# Designing a minibinder against a gammaproteobacterial calcium-binding protein

The target was a calcium-binding protein from Gammaproteobacteria, possibly a single domain of it.

Target sequence: MQNGWKGKDNLLGGLGDDTLNGLAGDDWLEGGAGNDILNGGEGNDLLEGGAGNDTLNGGAGQDTLIGGSGNDVMTGGDYEKDIYIFQSGHGQDTINDKSYDWTNLQYFNDVKFEGANFTDAQFLRVGNDLVIKAFGTDDSVSFKNYLNDN

Starting binder: MNLFEFLIWQLERLKKAKSKKERKRVIKEAEKLAIRMSREKGLKRPLFIVDDDDLTLREGPPLPPNI

All structures and binding outcomes here were computed rather than measured.

## 1. A30L and E59Y

Introducing A30L and E59Y left the binder's predicted affinity about unchanged, so the starting design remained the baseline. Position 30, in the second helix, made no stable target contact either way. On the second strand, Tyr59 kept the glutamate's backbone pairing with target Asn109. It gave up Phe108, reached Val111 and Phe143, and hydrogen-bonded to Asp97, but these new contacts brought no clear benefit.

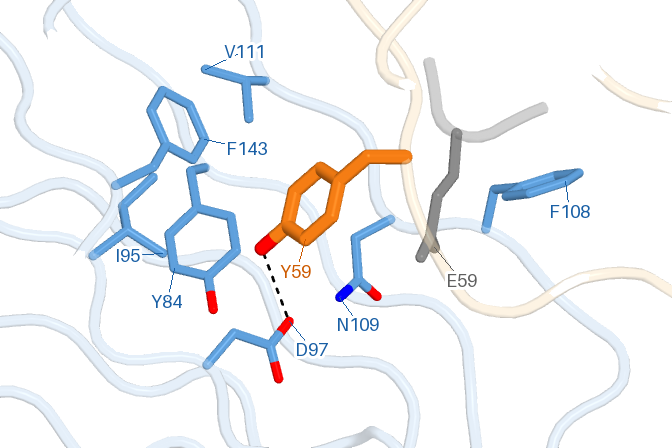
E59Y near target Asp97, Asn109, Val111 and Phe143, with the old side chain gray, the new one orange and target residues blue. The close-ups each come from a single predicted structure, whose polar contacts are dashed; the discussion ignores those that don't recur across predictions.

## 2. L47Q and L63V

With L47Q and L63V, the binder was predicted to bind more loosely. Leu47, on the first strand, had rested against target Tyr146 and hydrogen-bonded to it through the backbone. Glutamine kept the contact but lost the bond, and its polar amide may have suited the aromatic ring less well. In the tail, Val63 lost the leucine's faint contact with target Gln106.

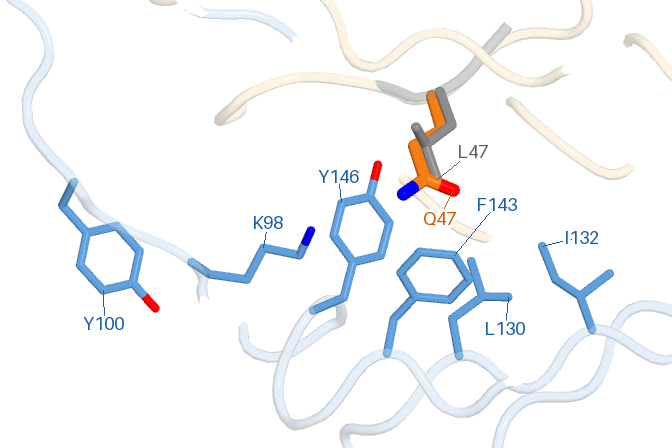
L47Q near target Leu130, Ile132, Phe143 and Tyr146.

## 3. L11A, D52E and L55F

Predicted affinity for L11A, D52E and L55F declined from the baseline. Leu55, on the second strand, had paired its backbone with target Phe113 and Ala116. Phenylalanine touched more of the surroundings, including Phe118 and Phe123, but lost the Ala116 pairing. Ala11 in the first helix still met target Phe118, whereas Glu52, Lys15 and Arg23 lost contact with it. The extra bulk may have come at the expense of the neighbors' fit.

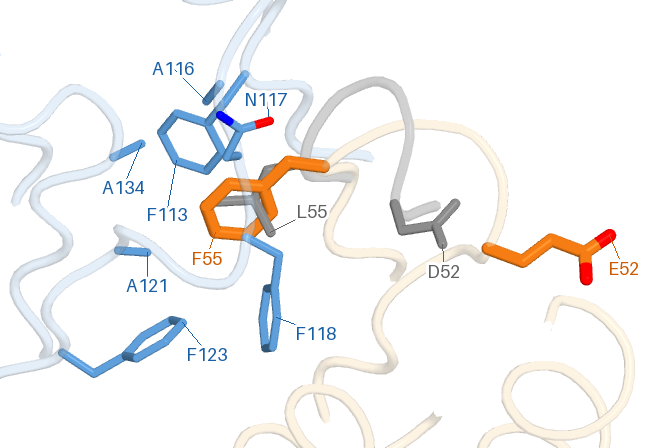
L55F and D52E near target Phe113, Ala116, Phe118 and Phe123.

## 4. L55M and L57I

For L55M and L57I, binding was expected to fall. Flexible Met55 reached target Phe118, Ala121 and Ala134, but it too lost the backbone pairing with Ala116. Further along the strand, Ile57 stayed paired with target Val111 while losing the leucine's contact with Phe113. Isoleucine branches closer to the backbone, so shape may have mattered even with hydrophobicity preserved.

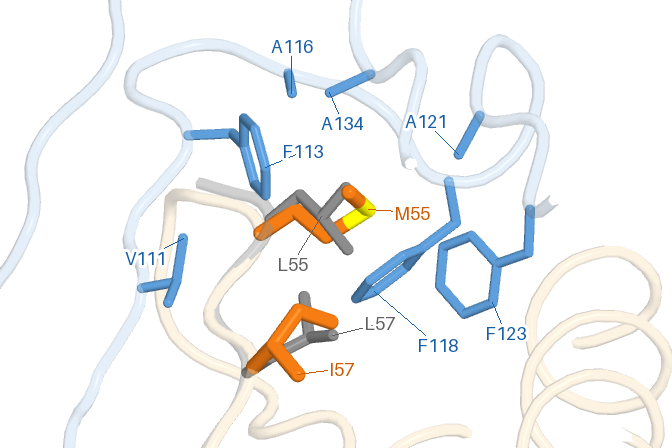
L55M and L57I near target Val111, Phe113, Ala116 and Phe118.

## 5. L7K and K41I

The computed result for L7K and K41I was far weaker binding, and the candidate could not be placed reliably on the target. Leu7, in the first helix, had nestled against target Phe123 and Leu130, while Lys41, in the second, had only grazed Asn150. Burying a charge against hydrophobic side chains is costly, making L7K the likelier cause, although it was not tested alone.

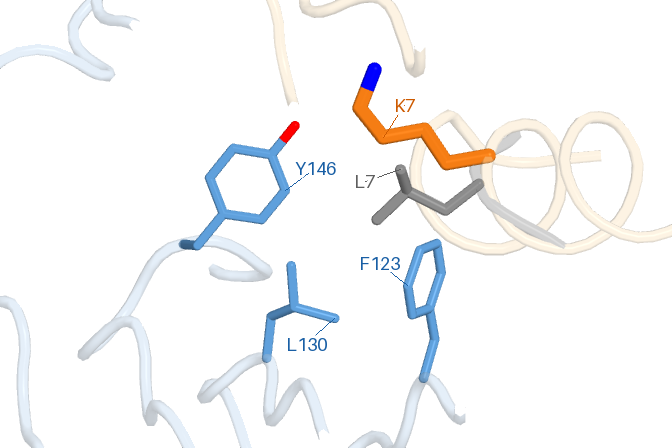
L7K laid onto the earlier design's pose, near target Phe123, Leu130 and Tyr146.

## 6. D54V and E59Y

The D54V and E59Y candidate was expected to bind more tightly, and it became the baseline. Asp54 had touched target Glu114 and hydrogen-bonded to the Gly115 backbone; valine instead lay against Lys112. Tyr59 again hydrogen-bonded to target Asp97 and kept its Asn109 pairing, while binder Leu57 gained Phe123.

Valine favors strands, and both mutations removed a negative charge near an acidic target residue, either of which could have helped. Since E59Y had made little difference alongside A30L, the result pointed toward D54V or the combination.

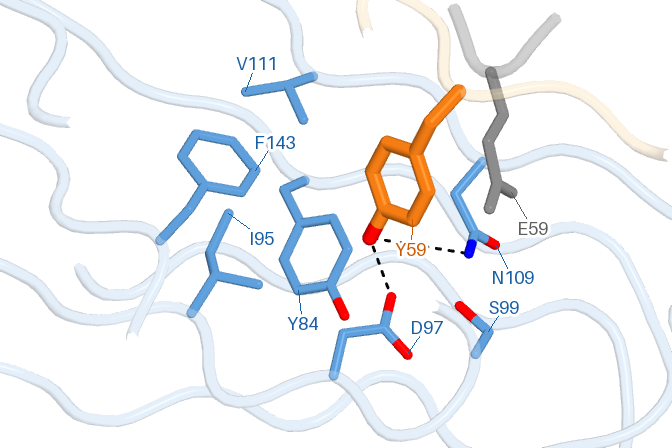
E59Y near target Tyr84, Asp97, Asn109 and Val111.

## 7. F4Y and R23K

Introducing F4Y and R23K lowered predicted affinity. In the first helix, Tyr4 retained the phenylalanine's contacts with target Phe123, Leu124, Arg125, Leu130 and Leu147, and its hydroxyl allowed a hydrogen bond to the Phe123 backbone. However, binder Ile8 and Ile49 lost Phe123, and Lys23 in the second helix only brushed Phe118, where arginine had rested. The added bond apparently did not offset the looser packing.

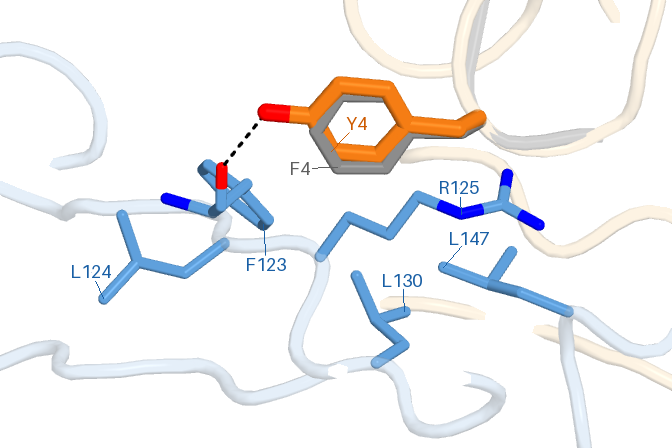
F4Y near target Phe123, Leu124, Arg125, Leu130 and Leu147.

## 8. L43Y and L55P

With L43Y and L55P, modelled binding was far looser. Loop residue 43 traded a faint contact with target Trp102 for contact with Asn150. Pro55 kept a backbone bond to target Phe113 but lost the Ala116 pairing, and binder Lys15 and Arg23 left Phe118. Proline lacks a backbone NH and restricts the chain's shape, which may have distorted this end of the strand.

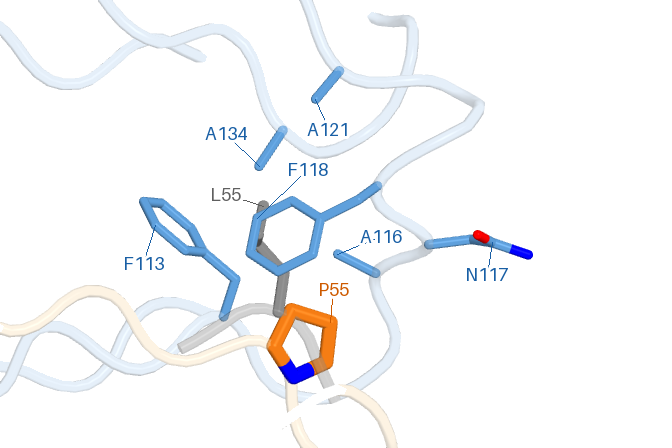
L55P near target Phe113, Ala116 and Phe118.

## 9. N2H and L55H

Predicted affinity for N2H and L55H fell far below the baseline. His2 gained a hydrogen bond to target Asp149, where asparagine had made no lasting contact. His55 lost the Ala116 pairing and the leucine's side-chain contacts with target Phe113, Asn117, Phe118 and Ala121. Its rigid, polar ring may have fitted this largely hydrophobic hollow poorly.

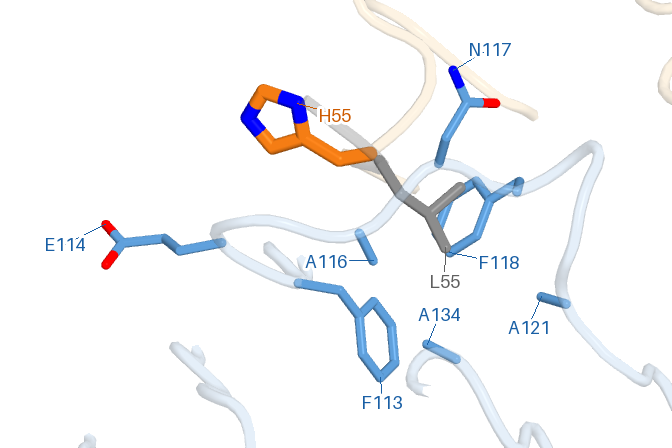
L55H near target Phe113, Ala116, Phe118 and Ala121.

## 10. R23W and R58H

For R23W and R58H, binding was expected to drop sharply. Trp23 still touched target Phe118. On the second strand, Arg58 had lain against target Phe108 and formed a salt bridge with Asp110, despite the like charge of nearby Lys81. Shorter, mostly neutral histidine managed only a hydrogen bond to Asp110. Losing the ion pair plausibly hurt, though binder Leu55 also lost its Ala116 pairing, and Ile8 and Ile49 left Phe123.

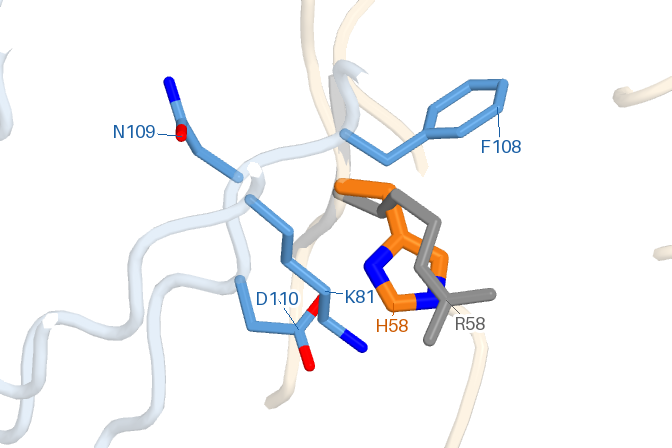
R58H near target Lys81, Phe108 and Asp110.

## 11. L7Y and R45M

The calculation for L7Y and R45M gave weaker binding. Tyr7 kept the leucine's contacts with target Phe123 and Leu130 and added a hydrogen bond to Tyr146. On the first strand, Arg45 had touched target Trp102 and hydrogen-bonded to Tyr146 and the backbones of Ser99 and Tyr107. Methionine, whose side chain cannot donate such bonds, simply lay against Phe108. That loss may have outweighed anything Tyr7 offered.

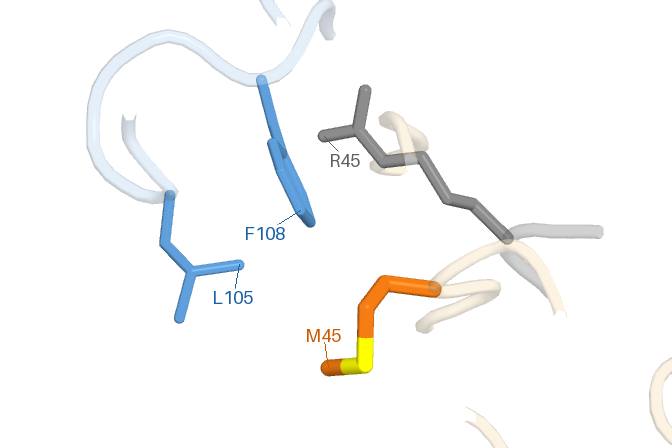
R45M near target Leu105 and Phe108, with the old binder laid onto the new pose.

## 12. L11I and L55N

The L11I and L55N candidate was expected to bind about as tightly as the baseline, which was kept. Ile11 preserved the leucine's contacts with target Phe118 and Phe123, while Asn55 retained only the backbone pairing with Phe113. The binder shifted: its Leu14, Lys15 and Arg23 left Phe118, while Arg45 settled against Tyr146 and Pro46 against Trp102. This rearrangement may have compensated, so neither a hydrophobic residue 55 nor its Ala116 pairing appeared indispensable.

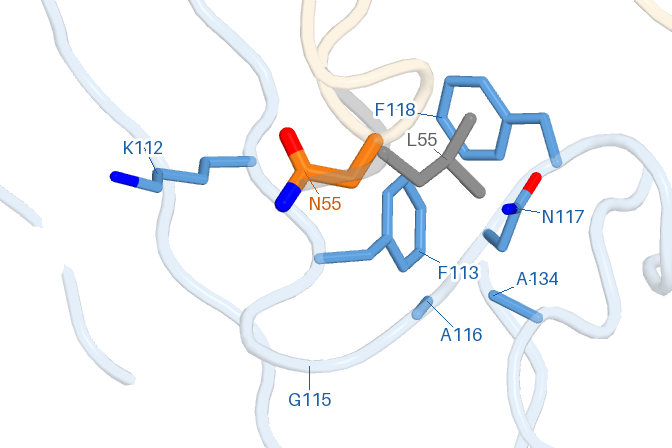
L55N near target Phe113, Ala116 and Phe118.

## 13. S38F, R45K and P46R

Introducing S38F, R45K and P46R decreased predicted affinity. Position 38, in the second helix, formed no stable target contact before or after. Lys45 hydrogen-bonded to target Tyr146 and Asn148 instead of reaching Ser99 and Tyr107. Arg46 met Phe108 and made a backbone bond to Tyr146, which proline had only skimmed. Binder Leu7 and Ile8 meanwhile lost target Leu130 and Phe123, respectively. Keeping the charge at 45 may not have replaced arginine's broader hydrogen-bonding group.

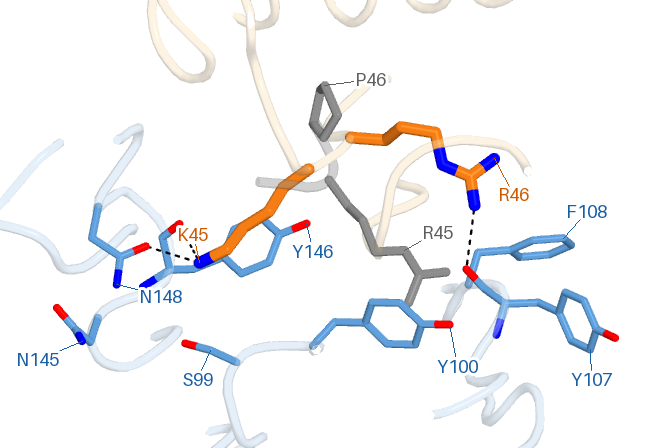
R45K and P46R near target Ser99, Tyr107, Phe108, Tyr146 and Asn148.

## 14. F48V, D51E and D53N

With F48V, D51E and D53N, the binder was predicted to bind more tightly, making this the baseline. On the first strand, Val48 met target Phe123, whereas the larger phenylalanine had made no stable contact; position 51 made none either way. In the adjoining loop, Asp53 had only grazed target Ala116 and Asn117, but neutral Asn53 paired its backbone with Gly115 and Ala116. The extended pairing and new hydrophobic contact could both have contributed.

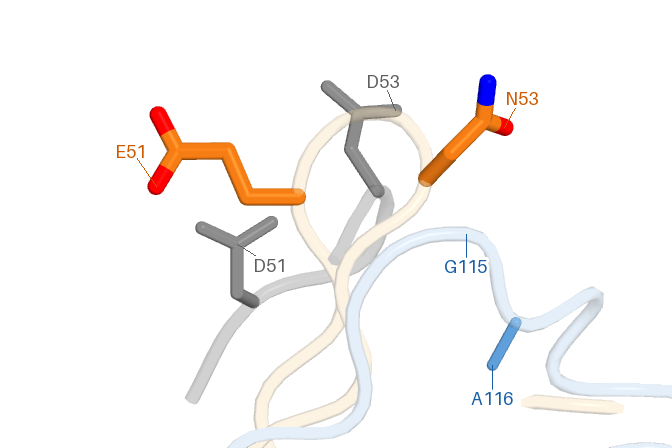
D53N and D51E with target Gly115 and Ala116, the old binder laid onto the new pose.

## 15. N2T and I8Q

Predicted affinity for N2T and I8Q showed no real departure from the baseline, so neither was kept. Like the asparagine, Thr2 only brushed target Asp149, now along with Asn150. In the first helix, polar Gln8 largely gave up the isoleucine's contact with target Phe123. That contact seemed dispensable here, perhaps because other binder residues also covered the ring.

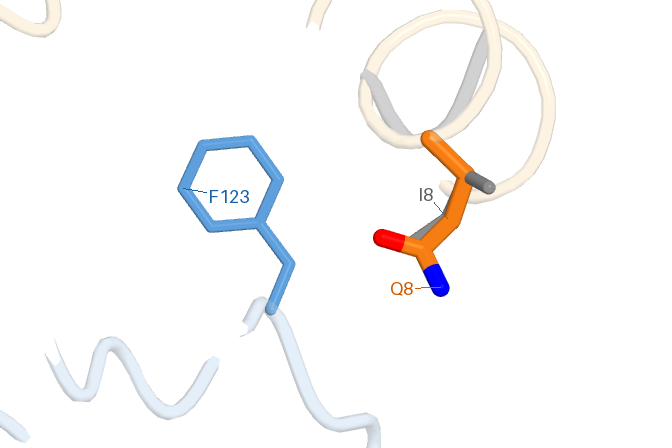
I8Q near target Phe123.

## 16. N2T and P46S

For N2T and P46S, binding was expected to rise, and both mutations were kept. Thr2 again stayed at the fringe, near target Asp149. Ser46 hydrogen-bonded to target Tyr146, which proline had scarcely touched, and binder Leu7 and Leu57 also gained contact with that tyrosine. A small polar residue may have let the first strand settle more closely. N2T had made little difference alongside I8Q, suggesting P46S mattered more without proving it.

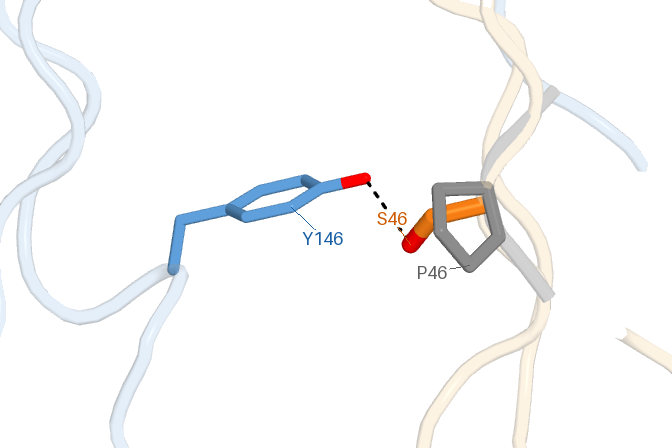
P46S near target Tyr146.

## The final design and what the target wants

Candidate 16 was the best overall, with a confidently modelled interface and far better predicted binding than the start. It carried N2T, P46S, F48V, D51E, D53N, D54V and E59Y.

Final binder: MTLFEFLIWQLERLKKAKSKKERKRVIKEAEKLAIRMSREKGLKRSLVIVEDNVLTLRYGPPLPPNI

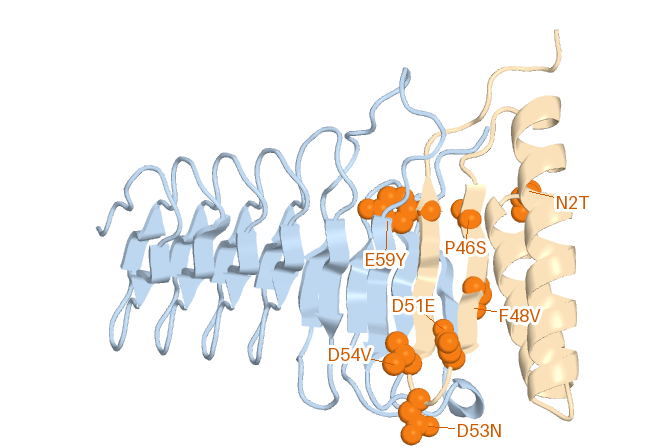
The final complex, with the target pale blue, the binder pale orange and side chains differing from the start as orange spheres.

The predictions favored a binder that paired its backbone with the target from Asn109 to Ala116, through binder positions 53, 55, 57 and 59. The preferred side chains there were neutral Asn53, Val54 beside target Lys112, leucines at 55 and 57, Arg58 opposite Asp110, and Tyr59 reaching Asp97. They also favored hydrophobic Phe4, Leu7, Leu11 and Val48 around target Phe123, with Leu14, Lys15 and Arg23 covering Phe118. On the first strand, Arg45 supplied hydrogen bonding to the target's backbone, and small, polar Ser46 engaged Tyr146.

Because mutations always came in groups, the cautions are inferences. The predictions argued most strongly against a charge at 7, proline or histidine at 55, and losing the Arg58 salt bridge. Replacing Arg45, placing glutamine at 47, or using phenylalanine or methionine at 55 also accompanied weaker predicted binding. An extra contact was worth little when the packing and backbone pairing around it were lost.